Researcher: This site on a hydrolase combines a greasy helical surface, bordered by charges, with a strand whose backbone offers hydrogen bonds. How does one small protein satisfy both?

The target sequence is: MTDSPAQPSLPPTPPSPTAGKKPRAWQRMLSGRRLDLLDPSALDIEIEDIAHGLARVARWNGQTSGDDIFSVAQHSLLVERLARAQTHDLDRSWRLAVLLHDAPEYVIGDMISPFKAMIGGDYKAVEARLLAAISQRFGLPVRWPQALVKLTKAADRAAAFLEATRLAGFSEGEAVKVFGRPPRLDASLEAAYLSPWRAQEAKERFLARFEDIAR

The starting minibinder is: NEEEEYFKEVVLAAKLFALLIGPQDEEIQKELIELIKEYKTSKDKAEVVEKIIRVLKRAEGKGGFVFEYDN

Computed backbone of the complex, before any changes:
């Protein structure tokens, strides 16, 4: 299996202009940090930037009832609350990991677009690089135990069911087929988490919960 | 090899810029998409990468993103 064609007589190859260079593609954060998306550093991750960004990222591509978006920040609080309902005495590190599971979206957004499909595996690689930097910054598990992954996915599906039926126009029958039926939930949870907050409130609540868990 | 990894990272930057600044500059987005396609089939990868870098430099600051080298 050799596809090496005969080499023609070529002009001398000029020195590579790329020798020793490391490309960077960074964004300025409101905190003043420079976050390089090609090689994110934990030193450039600030919880304030995460909370600010997640409060402005809409779930369901913005197709939720009411005057305000249902933000990823609010979604993250709902997911963490649901995870705690499923498992008593959830470890602090695990609660933080659940709260931050969608944190990379503060940069890459909630992309459900043809470009996401075009990027394919590269999108997942960028998301993974960001999550690794975030994990390092906040002391999250370097590699998520399977139990944490399962807990987070179950809580996320339950959150999606509630959002779909309460905010995004799904019937219960449709939502059960797509997300599965969640465990019975307390009515107070719906009042607390399923009325979309203004972005500033979502940011403030996200930060407050982060601080409470991290304490 | 080192050059090949560099090219891949520049192409990744192009994909990220096309994704993230598209709403703000559809013309740059279109240029980047076309160059990403050209990269896949080009026999002169270095030439296409240089074109990509020039577009990324023109996109500097749009959507808050900057492309540069770290020497």

Modeller: It lays its first helix across the greasy surface, adds its second helix at the edge, and pairs a strand with the target's. All structures and binding effects here are computed predictions, not measurements.

Researcher: What happens with L16F/G63N/E68R, in the binder's first helix, a loop and the strand?

Modeller: It underperforms the start in silico, with no reliable placement on the target. Binder L16 originally touches target V126, G63 grazes target Q27, and E68 forms a salt bridge with target R34. Arginine would put like charges together, and phenylalanine may crowd the helix contact, but the effects cannot be separated.

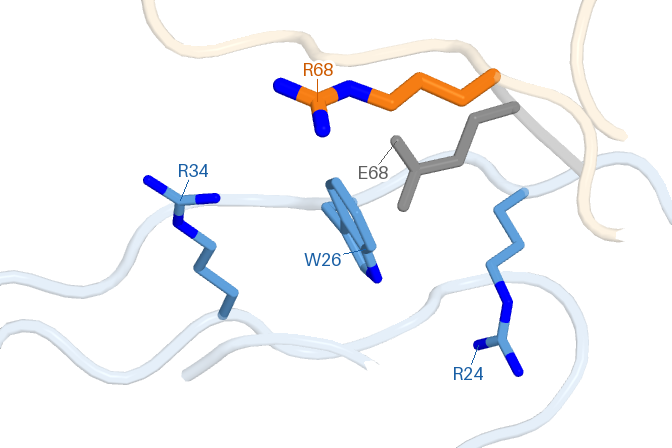
E68R beside target R24, W26 and R34, with the old side chain gray, the new one orange and target residues blue. In every panel, a dashed line is a polar contact in that particular model; a bond that most other predictions lack is treated as absent in the text.

Researcher: And L12N/K15L, both in the first helix?

Modeller: This pair underperforms in silico, leaving the binder's position uncertain. Binder L12 rests against target L38, D122 and V126, while K15 lies along target I119 and pairs with D122. Asparagine brings a polar amide to a largely oily spot, and leucine cannot make the salt bridge. Either could be costly.

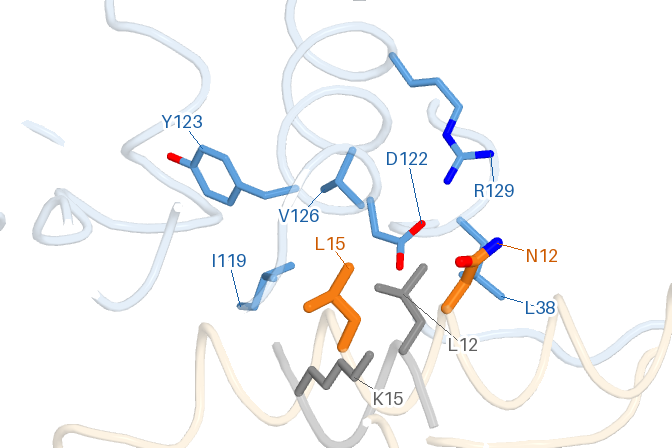
L12N/K15L with target L38, I119, D122, Y123, V126 and R129.

Researcher: What about I33R/V66Y, in the second helix and the strand?

Modeller: It outperforms the start in silico and becomes the best design so far. Binder R33 meets target F115 and M118 as isoleucine did, plausibly through its hydrocarbon stem. Y66 keeps valine's backbone pairing and side-chain contact with target W26, and adds a hydrogen bond to target R28. That extra reach may help, although binder E68 loses its salt bridge to target R34.

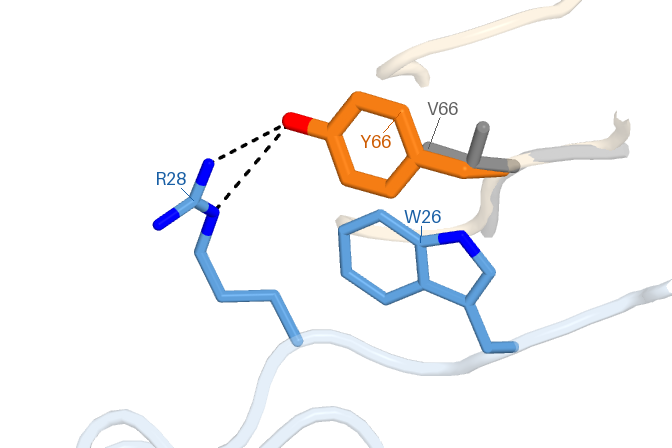
V66Y beside target W26 and R28.

Researcher: How does L19Y/F65L/D70G fare, spanning the first helix, strand and tail?

Modeller: In silico it outperforms the best design so far, so all three carry forward. Like leucine, binder Y19 contacts target M111 and F115, but it also reaches target I108 and hydrogen-bonds to its backbone. L65 retains target Q27 while giving up L37. G70 only brushes target K22, losing aspartate's backbone bond there and its salt bridge to target R24. Binder Y66 also releases target R28. The new tyrosine may offset these losses, but its share is unknown.

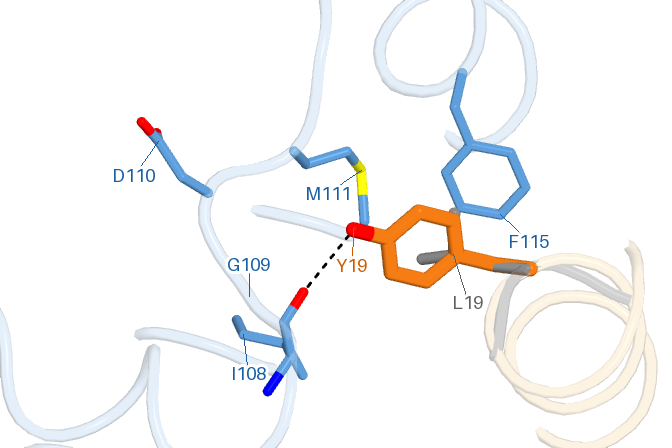
L19Y with target I108, G109, D110, M111 and F115.

Researcher: What does R33L/L65M do in the second helix and strand?

Modeller: It holds level in silico, and neither replacement is kept. Binder residue 33 touches target M118 either way, suggesting its charge is dispensable. Flexible M65 extends beyond target Q27 to A25, W26 and L37, while binder A13 loses target L38. A wider reach need not improve predicted binding.

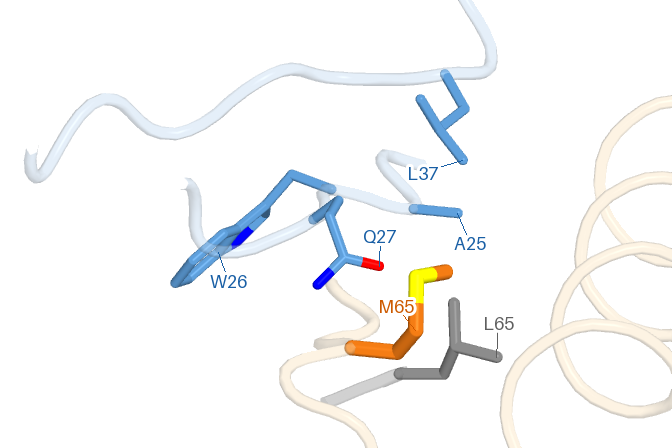
L65M with target A25, W26, Q27 and L37.

Researcher: And L16N/Y19M, a helical turn apart?

Modeller: That underperforms by a wide margin in silico, and no convincing complex emerges. Binder L16 had offered target V126 a nonpolar partner, which asparagine imitates poorly. Methionine lacks the hydroxyl that lets Y19 bond to target I108. Together they may undermine the helix's hold on the greasy surface.

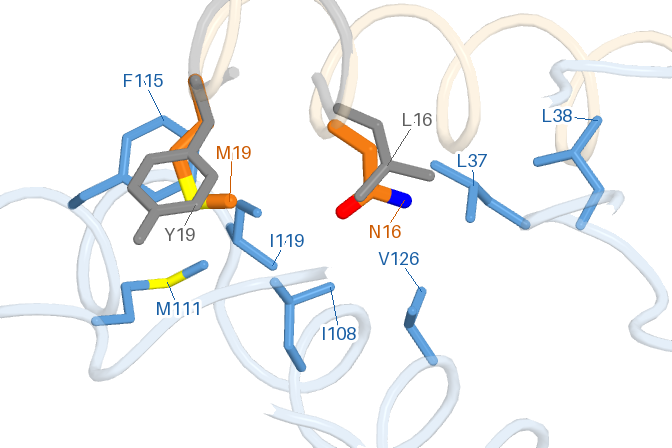
L16N/Y19M laid onto the earlier design's pose, with target L37, L38, I108, M111, F115, I119 and V126.

Researcher: How about E9D/Y66L, in the first helix and strand?

Modeller: The variant underperforms in silico. The shorter binder D9 still touches target P23 but loses the salt bridge to target R129. L66 keeps its pairing with target W26 and adds contact with R34, yet its neighbours loosen: binder L65 leaves target Q27, and E68 loses its hydrogen bond to target W26. A poorer strand fit could contribute, as could aspartate's weak preference for helices.

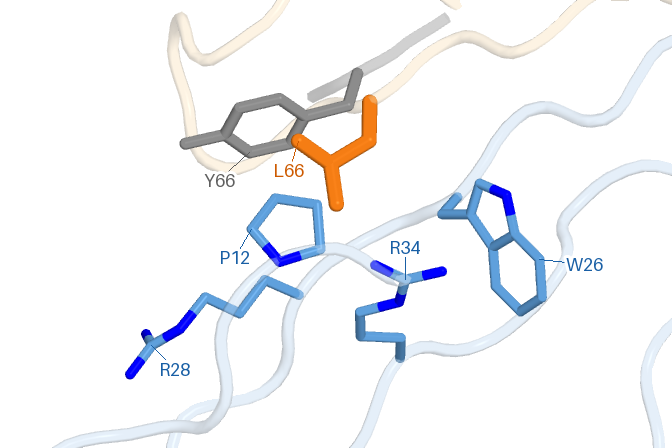
Y66L with target P12, W26, R28 and R34.

Researcher: What comes of A13E/L20A in the first helix?

Modeller: It underperforms heavily in silico, with no dependable binding arrangement. Little binder A13 sits against target L38, where glutamate would force in both bulk and charge. L20 lightly touches target L37, V107 and I108, and alanine would probably leave a gap there.

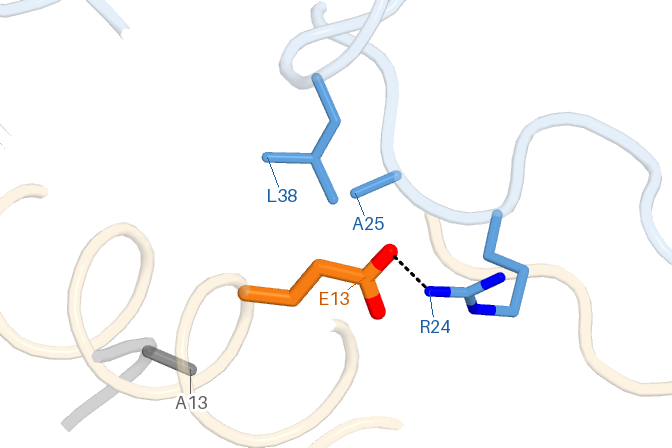
A13E with target R24, A25 and L38.

Researcher: And L65Q/N71T, in the strand and tail?

Modeller: This round underperforms in silico, and the binder shifts on the target. Binder L65 had touched target Q27 and N71 had grazed target K21, but neither new residue finds a lasting partner. Farther away, binder L16 gains target A25 and L38, while Y19 trades target M111 and the I108 hydrogen bond for M118. A nonpolar residue at 65 may help keep the whole binder seated.

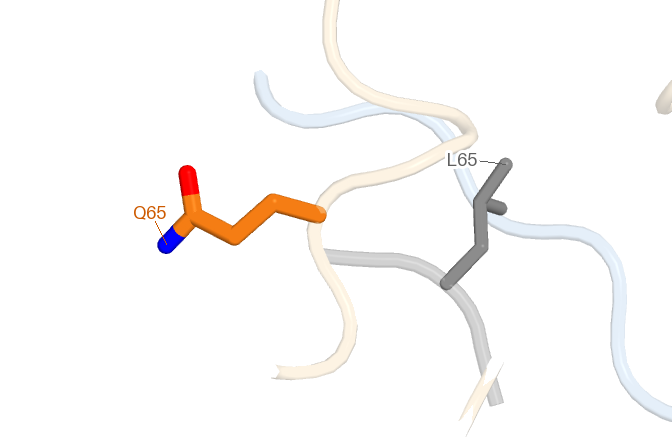
L65Q with the old binder laid onto the new pose, and no target residue near enough to draw.

Researcher: What about L12N/Y66M, in the first helix and strand?

Modeller: In silico it greatly underperforms, and the binder has no credible placement. Asparagine again removes binder L12's nonpolar contact with target L38 and V126, while methionine takes away the ring beside target W26. Both variants containing N12 fare poorly, which casts suspicion on it without isolating it.

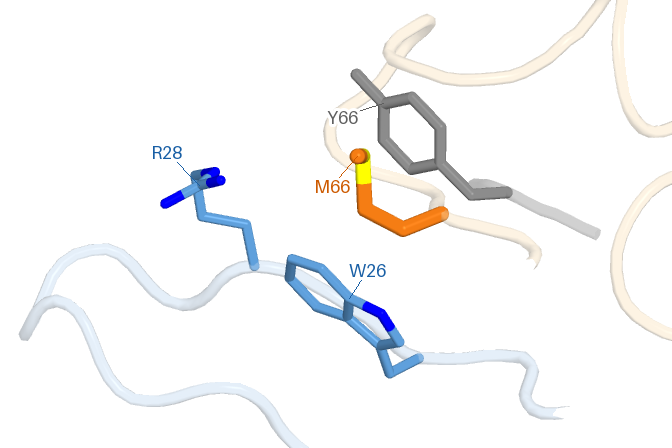
Y66M beside target W26 and R28.

Researcher: How does L12V/F17R/E68K do across the same two elements?

Modeller: It also underperforms badly in silico, leaving the complex unresolved. Valine may be too short to fill binder L12's place, and arginine adds charge where F17 skims target A25. Binder E68 now forms a salt bridge with target R24 and a hydrogen bond with W26. Lysine would face that arginine with another positive charge.

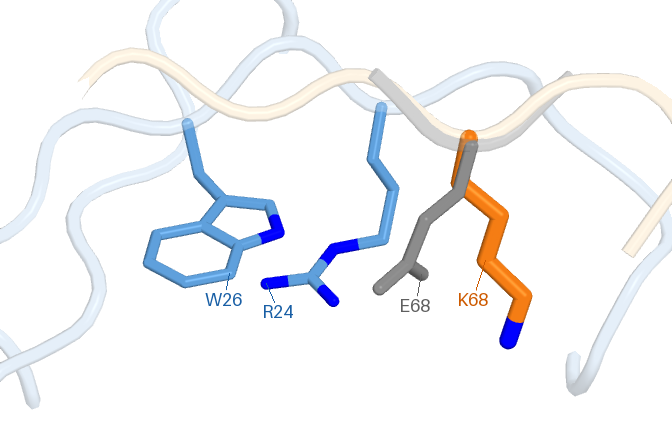
E68K laid onto the earlier design's pose, with target R24 and W26.

Researcher: And L16F/R33Y/Y69F, across both helices and the tail?

Modeller: The combination underperforms severely in silico, with no trustworthy fit. Rings replace binder L16 against target V126 and R33 against target M118, while Y69, which only grazes target K22 and P23, loses its hydroxyl. F16 has now appeared in two unfavorable variants, so crowding there is plausible, though unproven.

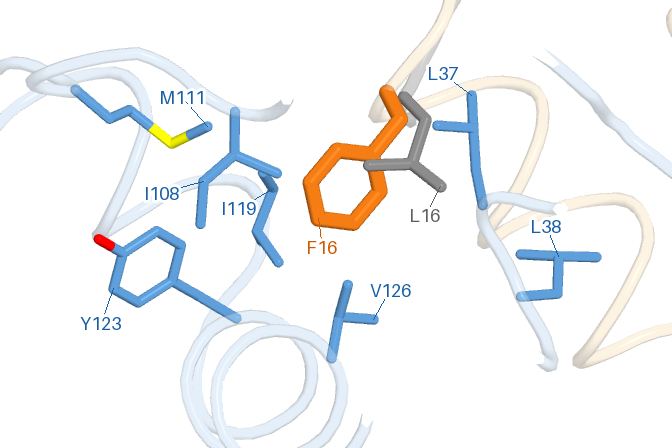
L16F with target L37, L38, I108, M111, I119, Y123 and V126.

Researcher: What happens with E9Q/Y19L in the first helix?

Modeller: It outperforms the best design so far in silico and takes its place. Binder Q9 keeps target P23 but drops the R129 salt bridge. Restored L19 gives up the hydrogen bond to target I108 and only lightly meets target S113, F115 and I119. Meanwhile, binder Q29 gains target F115 and I36 gains target M118.

The contacts at the replaced positions don't explain the improvement, though the second helix may sit better. Neither lost bond appears essential, which cautions against crediting Y19 for the earlier gain or blaming D9's setback on the salt bridge alone.

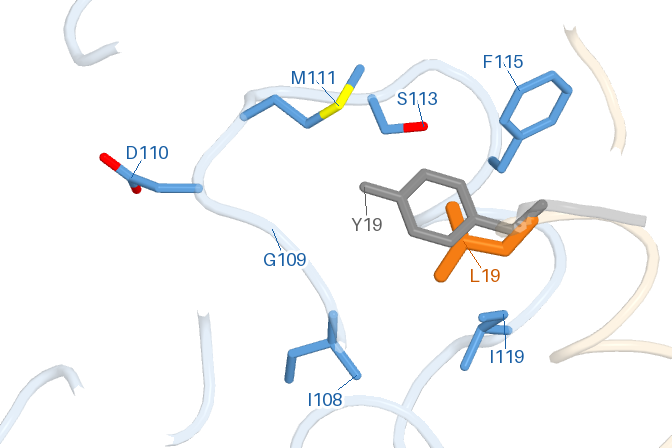
Y19L with target I108, G109, D110, M111, S113, F115 and I119.

Researcher: And L16I/Y69D, in the first helix and tail?

Modeller: This pair outperforms the best design so far in silico, and both are kept. Binder I16 retains target V126 and adds L37. Isoleucine branches closer to the backbone than leucine, which may improve the fit without phenylalanine's bulk or asparagine's polarity. D69 grazes target P23, as tyrosine did, and also K21. Its negative charge may suit that lysine-bearing loop, so either replacement could contribute.

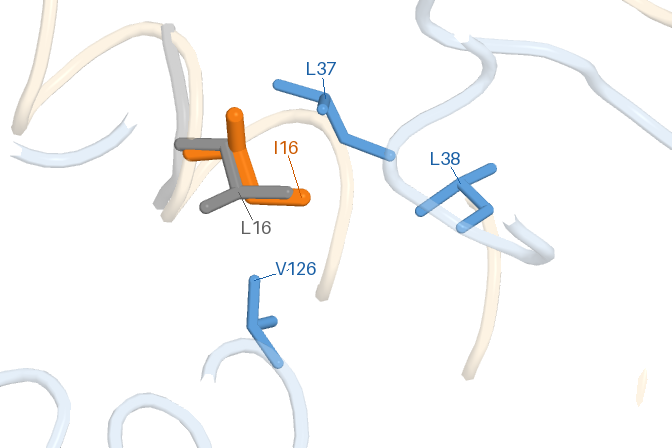
L16I with target L37, L38 and V126.

Researcher: What about Q29A/K30D in the second helix?

Modeller: It underperforms in silico. Alanine loses binder Q29's contact with target F115, and binder R33 loses that ring too. Residue 30 has no consistent target partner before or after. Shortening 29 probably uncovers F115, although aspartate could also unsettle the helix.

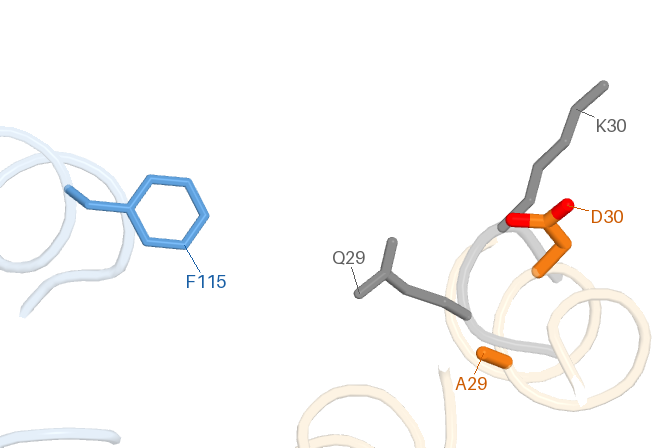
Q29A/K30D near target F115.

Researcher: Which design is best overall?

Modeller: The one from the L16I/Y69D round. It far outperforms the start in silico, with a confidently predicted interface, and carries E9Q/L16I/I33R/F65L/V66Y/Y69D/D70G.

Its sequence is: NEEEEYFKQVVLAAKIFALLIGPQDEEIQKELRELIKEYKTSKDKAEVVEKIIRVLKRAEGKGGLYFEDGN

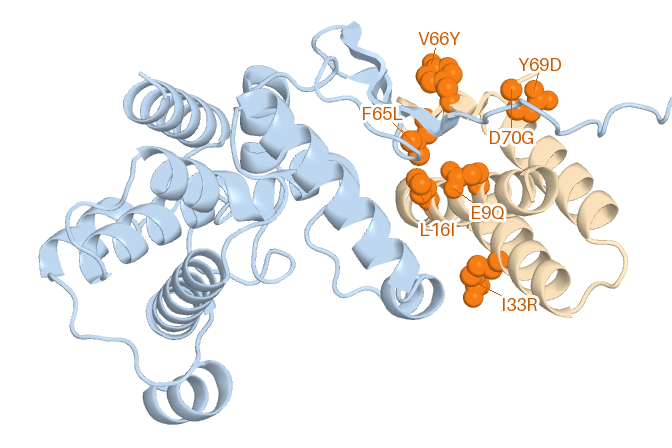
The final complex, with the target pale blue, the binder pale orange and side chains that differ from the start as orange spheres.

Researcher: So what does this target want from a binder?

Modeller: The predictions favor a first helix with aliphatic side chains: L12 and I16 against target L37, L38 and V126, small A13 beside target L38, and L19 and L20 over the patch around target I108, M111 and I119. Tyrosine also works at 19. At the edges, binder K15 pairs with target D122, and Y6, Q9, V10 and F67 surround target P23. In the second helix, long side chains at 29 and 33 cover target F115 and M118.

On the strand, they favor backbone pairing from binder 64, 66 and 68 to target R28, W26 and R24, with a nonpolar residue at 65, tyrosine at 66 and glutamate at 68.

They argue against polar residues at binder 12, 13, 16 or 65, a ring at 16, positive charge at 68, and shortening 12, 20 or 29. Because every round combines replacements, these are patterns across variants, and no single residue's effect is established.